The binder covers a surface of bacterial adenine phosphoribosyltransferase made largely of loops and strands, where aromatic and aliphatic side chains lie among lysines, arginines and acidic residues. It is a 69-residue minibinder whose first helix supplies most of the interface, with further contacts from its second helix.

Target sequence: MDLKSLIRDIPDFPKPGIMFRDITTLLRDRDGLRYTIDLLQQKCHEANLTVDYVVGMESRGFIFGTPLAYKLDAGFIPVRKPGKLPAAVHSVEYQLEYGTDCLEIHQDALPVGSKVLIVDDLIATGGTAVATAKLLQKVGCELVGFGFIIELRDLNGRRHLPNVPIISLVEY

Starting binder sequence: GRTLEQVELMYMHVYYEYMDEYDDKQEAAAAYDGGDARLKARIERNETKMAILKEALEELMAEHDRLSQ

Predicted starting complex, target first:
Amino acid sequence: MDLKSLIRDIPDFPKPGIMFRDITTLLRDRDGLRYTIDLLQQKCHEANLTVDYVVGMESRGFIFGTPLAYKLDAGFIPVRKPGKLPAAVHSVEYQLEYGTDCLEIHQDALPVGSKVLIVDDLIATGGTAVATAKLLQKVGCELVGFGFIIELRDLNGRRHLPNVPIISLVEY
Amino acid sequence: GRTLEQVELMYMHVYYEYMDEYDDKQEAAAAYDGGDARLKARIERNETKMAILKEALEELMAEHDRLSQ
């Protein structure tokens, strides 16, 4: 299956002269969605990953991370923007390609020593993924890998990540 | 330099980050009655981040224009 063909182009959205790459056509296609999640699962097995929890970043990491957690027989843990989690948090401030941001995880989100997979829809420069790995270090879990749908390879985001398996389904 | 496809995907990514901040701001504003300092701080963070993301979208659009020629 060609996942790139399921990402449609919308001309002149949101402004004239822009070609917007829309992933909603991938999400709504039952075969494309199933293939995406099954391929993530397959690559986790090929990398011999044992996953107790999938950690997804707000908000598009939730979209792919939750069904993957289900397929892996794992729990799902959200990482959210400041002020949205209802209990005590660890926080990290980090540099993005477009400024500084902050992410939070519950201090009691998962047992110490749990094996975790970080999942998001896209990796560019890697800043968000690195920040999430730092949050997981504060919780005391074992990061076993990363999973992405889309990788912008020339931005070298994977170079900044810890030395664990990095799964990406489609490269641009 | 980035390819046209990479710029288009980065634009989509930044656009969704902007819309997430917008939606969060709308939620906080709907709950805000003028007295909750945490909600006020949250709204201010949303506004700061939206301004940064808006500038990034404008830069990506300019880059897209250059690459499309």

All structures and binding outcomes described here are computed predictions, not measurements. Each mutant is compared with the parent sequence, meaning the best design at that point.

The first replacement, E27R, reverses the charge of a first-helix glutamate that only grazes target K84. The mutant scores about level with the parent sequence and is not kept. R27 finds no lasting partner on the target, which suggests that the position is too peripheral here for its charge to matter much.

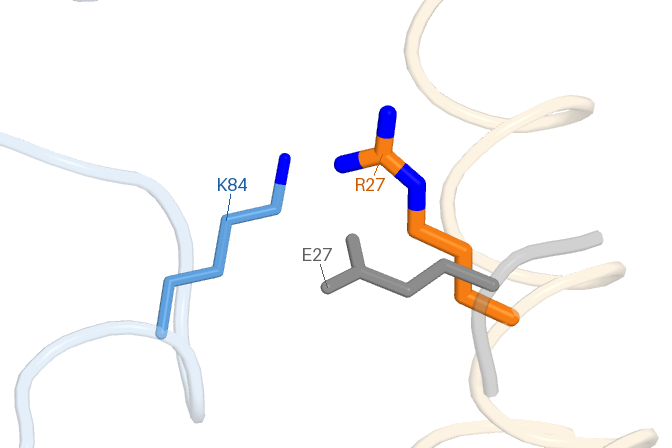
E27R beside target K84, with the old side chain in gray, the new one in orange and the target residue in blue. The close-ups each come from a single predicted structure, whose polar contacts are dashed; the description keeps to bonds found in a majority of the models.

Near the start of the first helix, E5W replaces a glutamate that rests against target R21 and Y172 and forms a salt bridge with the arginine. Predicted binding is essentially unchanged, so E5 stays. The binder shifts, and W5 lies against target D154 and Y172, hydrogen bonding to the former. Binder L9 and M10 reach target L155, while binder Q6 loses its hydrogen bonds to the target, so gains and losses may cancel.

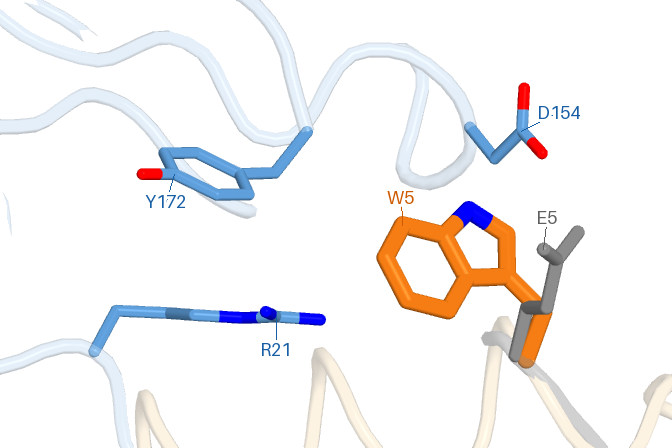
E5W with target R21, D154 and Y172, the old binder overlaid on the new pose.

Y16D puts a short acidic side chain in place of a first-helix tyrosine that lies against target F20 and R60. Computed binding goes down, and the tyrosine is retained. The mutant cannot be placed reliably on the target, leaving its contacts unknown. Aspartate plausibly covers F20 poorly and brings a charge that is costly to bury.

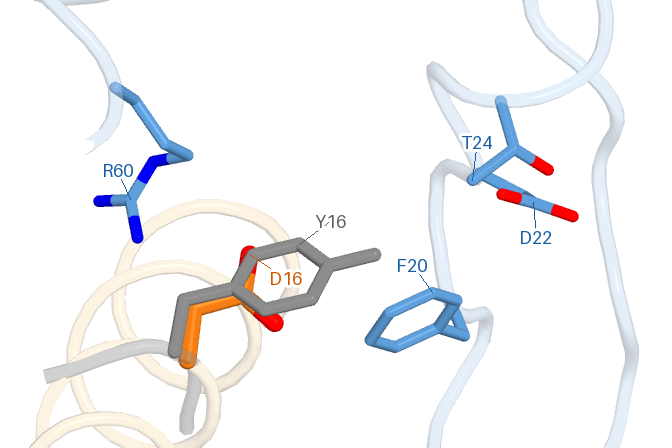
Y16D with target F20, D22, T24 and R60.

One turn further along, D20E lengthens an aspartate that hydrogen bonds to target S59. The score hardly moves, and the parent sequence stands. E20 keeps that bond and adds salt bridges to target R60 and K81, but binder E8 and Y11 lose their packing against target R21 and F20, respectively. The new ion pairs may only offset those losses.

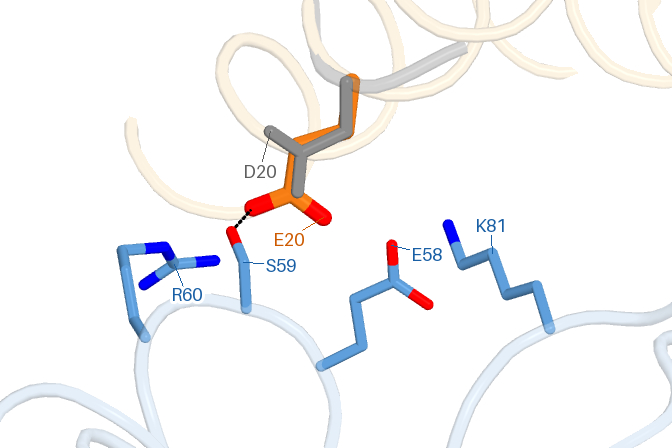
D20E with target E58, S59, R60 and K81.

In the second helix, H64Y replaces a histidine that touches target I18 and hydrogen bonds to the backbone of target G17. This mutant is neither superior nor inferior by the score and is set aside. Y64 still meets I18 and bonds to the backbone of target M19 instead. Binder M12 and Y16 gain contact with target D22 as binder E5 and E8 lose packing on target R21, in what looks like an even exchange.

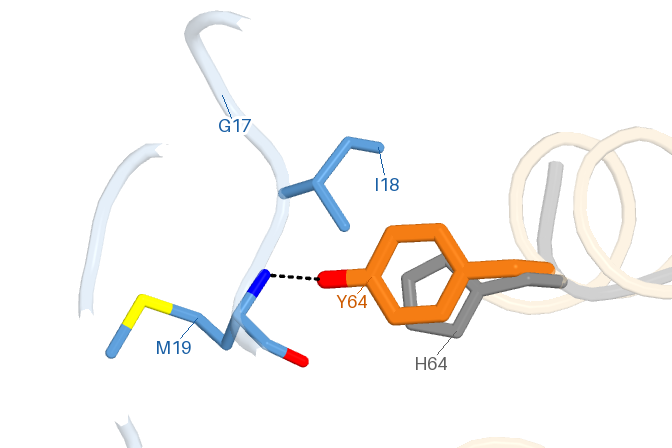
H64Y with target G17, I18 and M19.

E27D shortens the binder glutamate that brushes target K84, preserving its charge. Predicted binding stays about the same, and E27 remains. Like the arginine before it, D27 makes no persistent target contact, consistent with a position that contributes little.

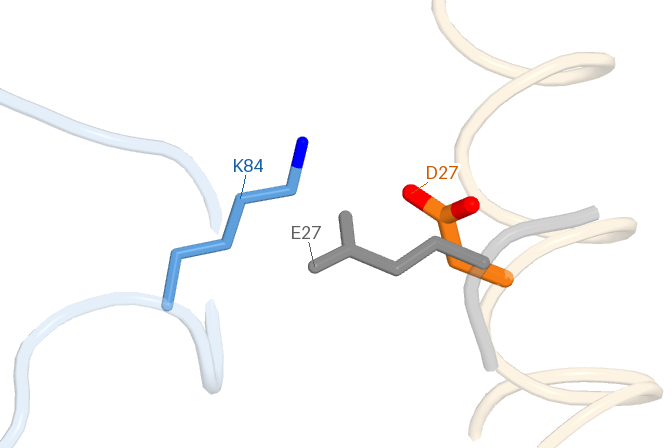
E27D beside target K84.

D24W introduces a bulky aromatic ring where a first-helix aspartate sits against target K84 and forms a salt bridge with it. The mutant scores below the parent sequence and is dropped. No dependable bound arrangement emerges for it. Loss of the charge pair, crowding by the ring, or both could be responsible.

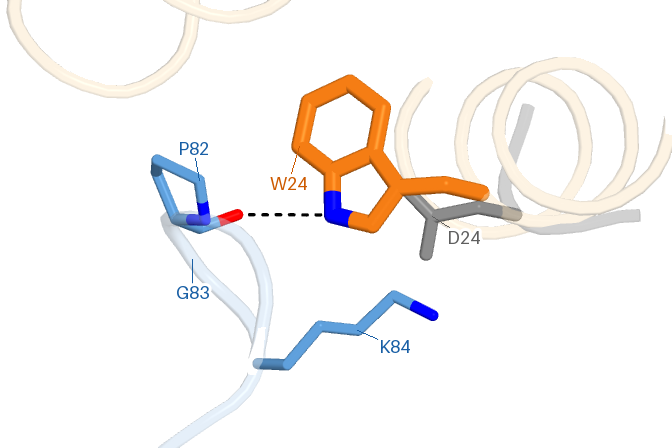
D24W with target P82, G83 and K84.

E17A trims away a first-helix carboxylate that pairs with target K81. Computed binding holds roughly steady, and the replacement is not carried forward. A17 makes only glancing contact with target Y98. Elsewhere, binder E27 gains a salt bridge to target K84 and binder Q6 loses its hold on target Y172. The E17 charge may be dispensable because binder E21 also pairs with K81.

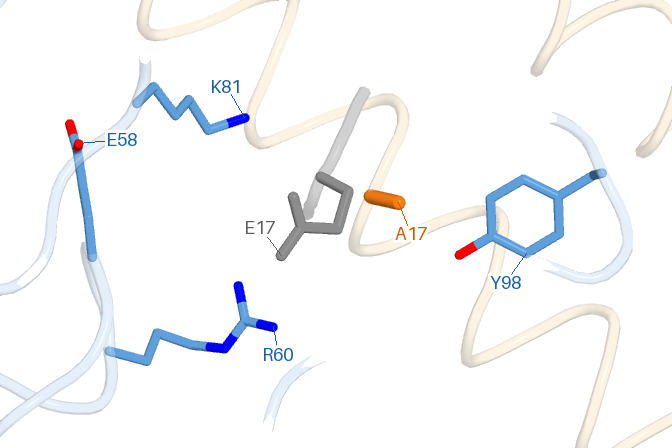
E17A with target E58, R60, K81 and Y98.

M12V exchanges a flexible first-helix methionine, which nestles against target F20 and R21, for a shorter, branched residue. Predicted binding is weaker, so M12 is kept. The mutant's placement is too uncertain for its contacts to be read. Valine probably lacks the reach of methionine, and its branching near the backbone also suits a helix less well.

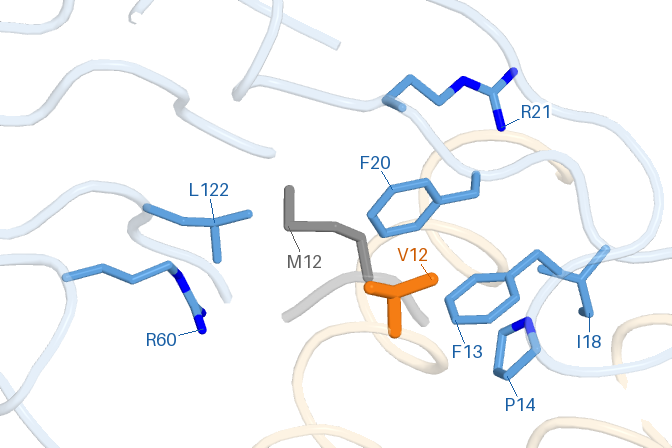
M12V with target F13, P14, I18, F20, R21, R60 and L122.

E21W replaces a first-helix glutamate that forms a salt bridge with target K81 but also lies near the like charge of target D101. The result is a near tie, which leaves the parent sequence in place. W21 packs against both residues, binder D20 takes up a salt bridge to K81, and binder K49 bonds to the backbone of target T100. These contacts may simply make up for the lost ion pair.

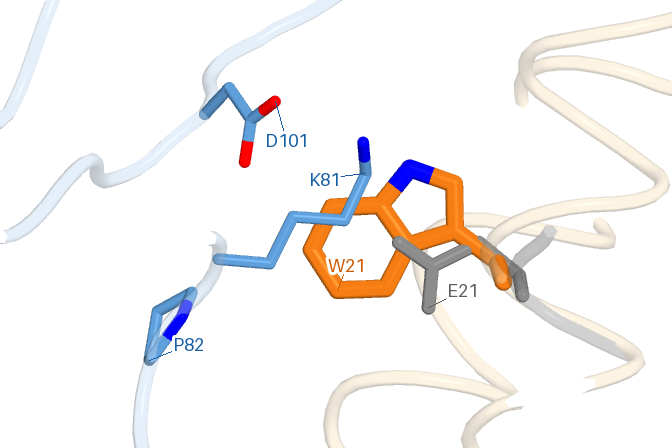
E21W with target K81, P82 and D101.

Y15S removes a first-helix aromatic ring that sits against target F13, P14 and F20. The mutant scores on a par with the parent sequence and is not adopted. S15 scarcely reaches F20, but new contacts appear elsewhere and may compensate: binder E8 bonds to the backbone of target M19, and binder Y16 and R45 meet target T24 and P82, respectively.

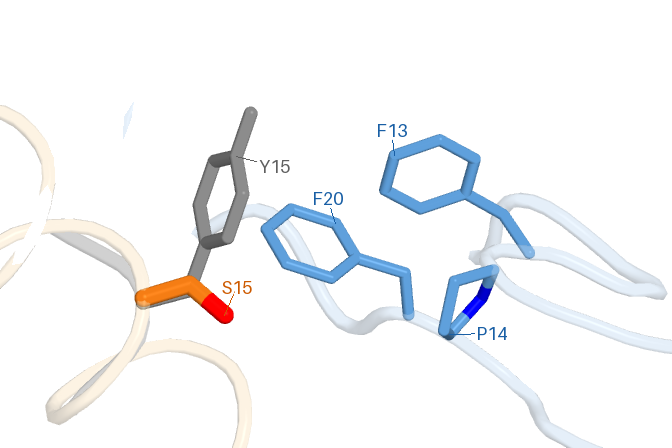
Y15S with target F13, P14 and F20.

E21D takes one methylene from the binder glutamate that pairs with target K81 and lies near target D101. Computed binding goes up, and this mutant becomes the parent sequence. D21 keeps the salt bridge without the close approach to D101 in this structure, and binder R45 now rests on target P82. Since tryptophan removed the like charge with no gain, the benefit may lie in easing repulsion while retaining the ion pair.

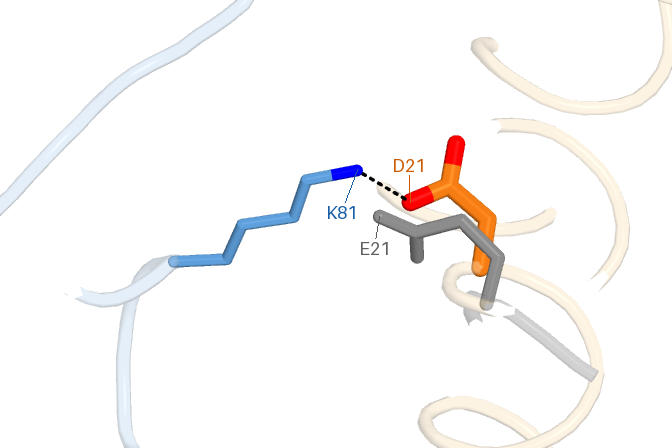
E21D beside target K81.

Y15S is next made on the parent sequence carrying D21, again removing the ring that contacts target F13, P14 and F20. Here the mutant is inferior by the score, and Y15 stays. As before, S15 hardly reaches F20 and binder Y11 loses target I18. The gains differ, with binder M12 touching target I23 and binder E17 pairing with target R60. They may compensate less well for the missing ring, though the contacts do not clearly explain why the two backgrounds respond differently.

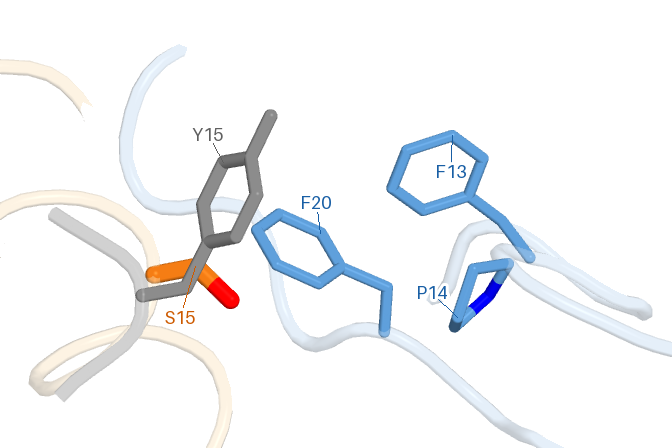
Y15S in the D21 background, with target F13, P14 and F20.

E5N places a small neutral amide where the binder glutamate lies against target R21 and Y172 and pairs with the arginine. The mutant scores above the parent sequence and succeeds it, giving E5N+E21D. The binder settles into a shifted position with N5 hydrogen bonded to target D154. Binder Q6 trades its earlier hydrogen bonds for one to the D154 backbone, while binder L9 and M10 gain target L155 and T125, respectively. Tryptophan also bonded to D154 and moved the binder, without benefit, so the advantage probably comes from the particular fit that the smaller residue allows.

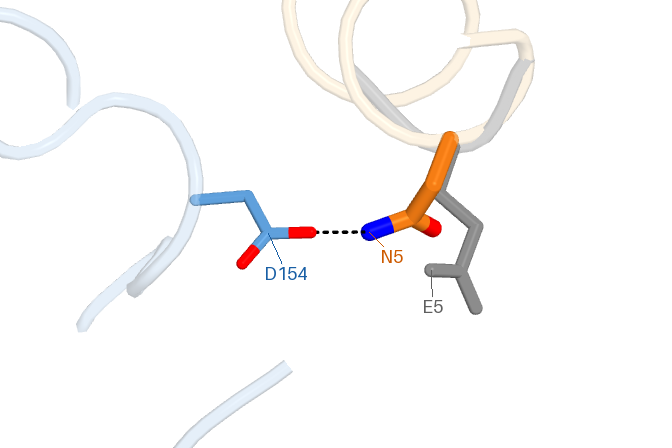
E5N with target D154, the old binder overlaid on the new pose.

Y16R replaces the tyrosine that, in this parent sequence, lies against target F20 and R60 and hydrogen bonds to the backbone of target R21. Predicted binding is stronger, and the replacement is kept. R16 runs along target F20 and L122 and forms a salt bridge with target D121, despite the nearby positive charge of R60. Binder R45 also gains a hydrogen bond to the backbone of target P82. Arginine's long stem likely preserves nonpolar contact while its tip reaches a complementary charge, neither of which aspartate could offer.

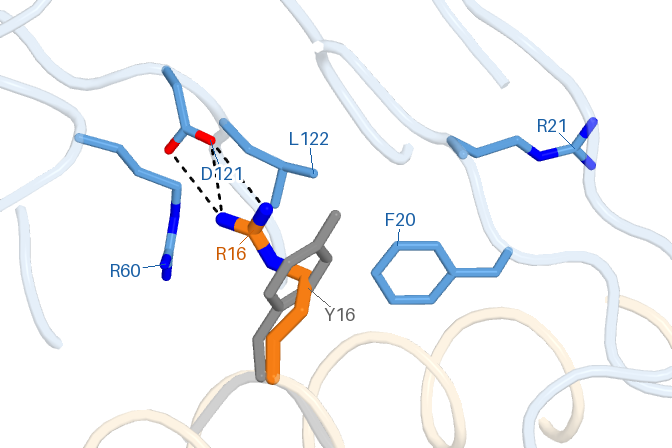
Y16R with target F20, R21, R60, D121 and L122.

The best design of the series is E5N+Y16R+E21D. It scores far above the starting sequence, and its interface is predicted with confidence.

Final binder sequence: GRTLNQVELMYMHVYREYMDDYDDKQEAAAAYDGGDARLKARIERNETKMAILKEALEELMAEHDRLSQ

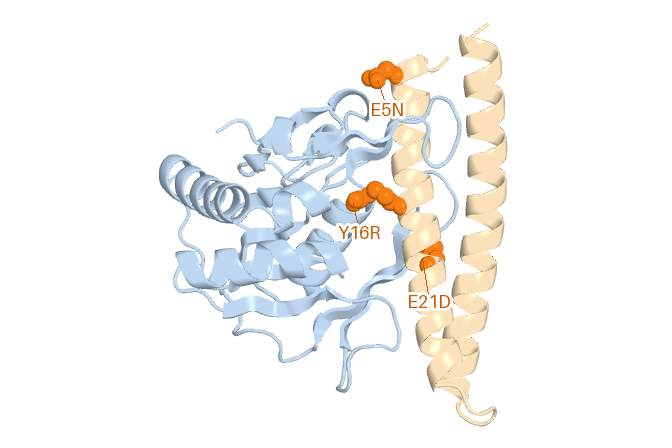
The whole final complex, with the target in pale blue, the binder in pale orange and the side chains that differ from the start as orange spheres.

Against this target, the predictions favor a helix with long or aromatic side chains around target F20. Binder M12, Y15 and R16 fill that role, with the arginine also reaching target D121. Further along, they favor short acidic residues facing the target's lysines, binder D21 for K81 and binder D24 for K84. D21 is again near target D101 in the final complex, so relief of that repulsion remains a tentative explanation. At the start of the helix, a small neutral hydrogen-bonding residue, binder N5, is preferred opposite target D154. The modelled interface also has binder L9 on target L152, L155 and Y172, and binder M10, V14, I52, A56 and L60 around target Y98, although no mutant tests these positions.

The replacements tried at binder positions 17, 20, 27 and 64 make little difference, and extra salt bridges alone do not ensure stronger predicted binding. The predictions disfavor a short branched residue at position 12, a short acid at 16 and a bulky aromatic in place of the acid at 24. They also argue for keeping the ring at 15, whose loss is tolerated in the starting sequence but lowers computed binding once D21 is present.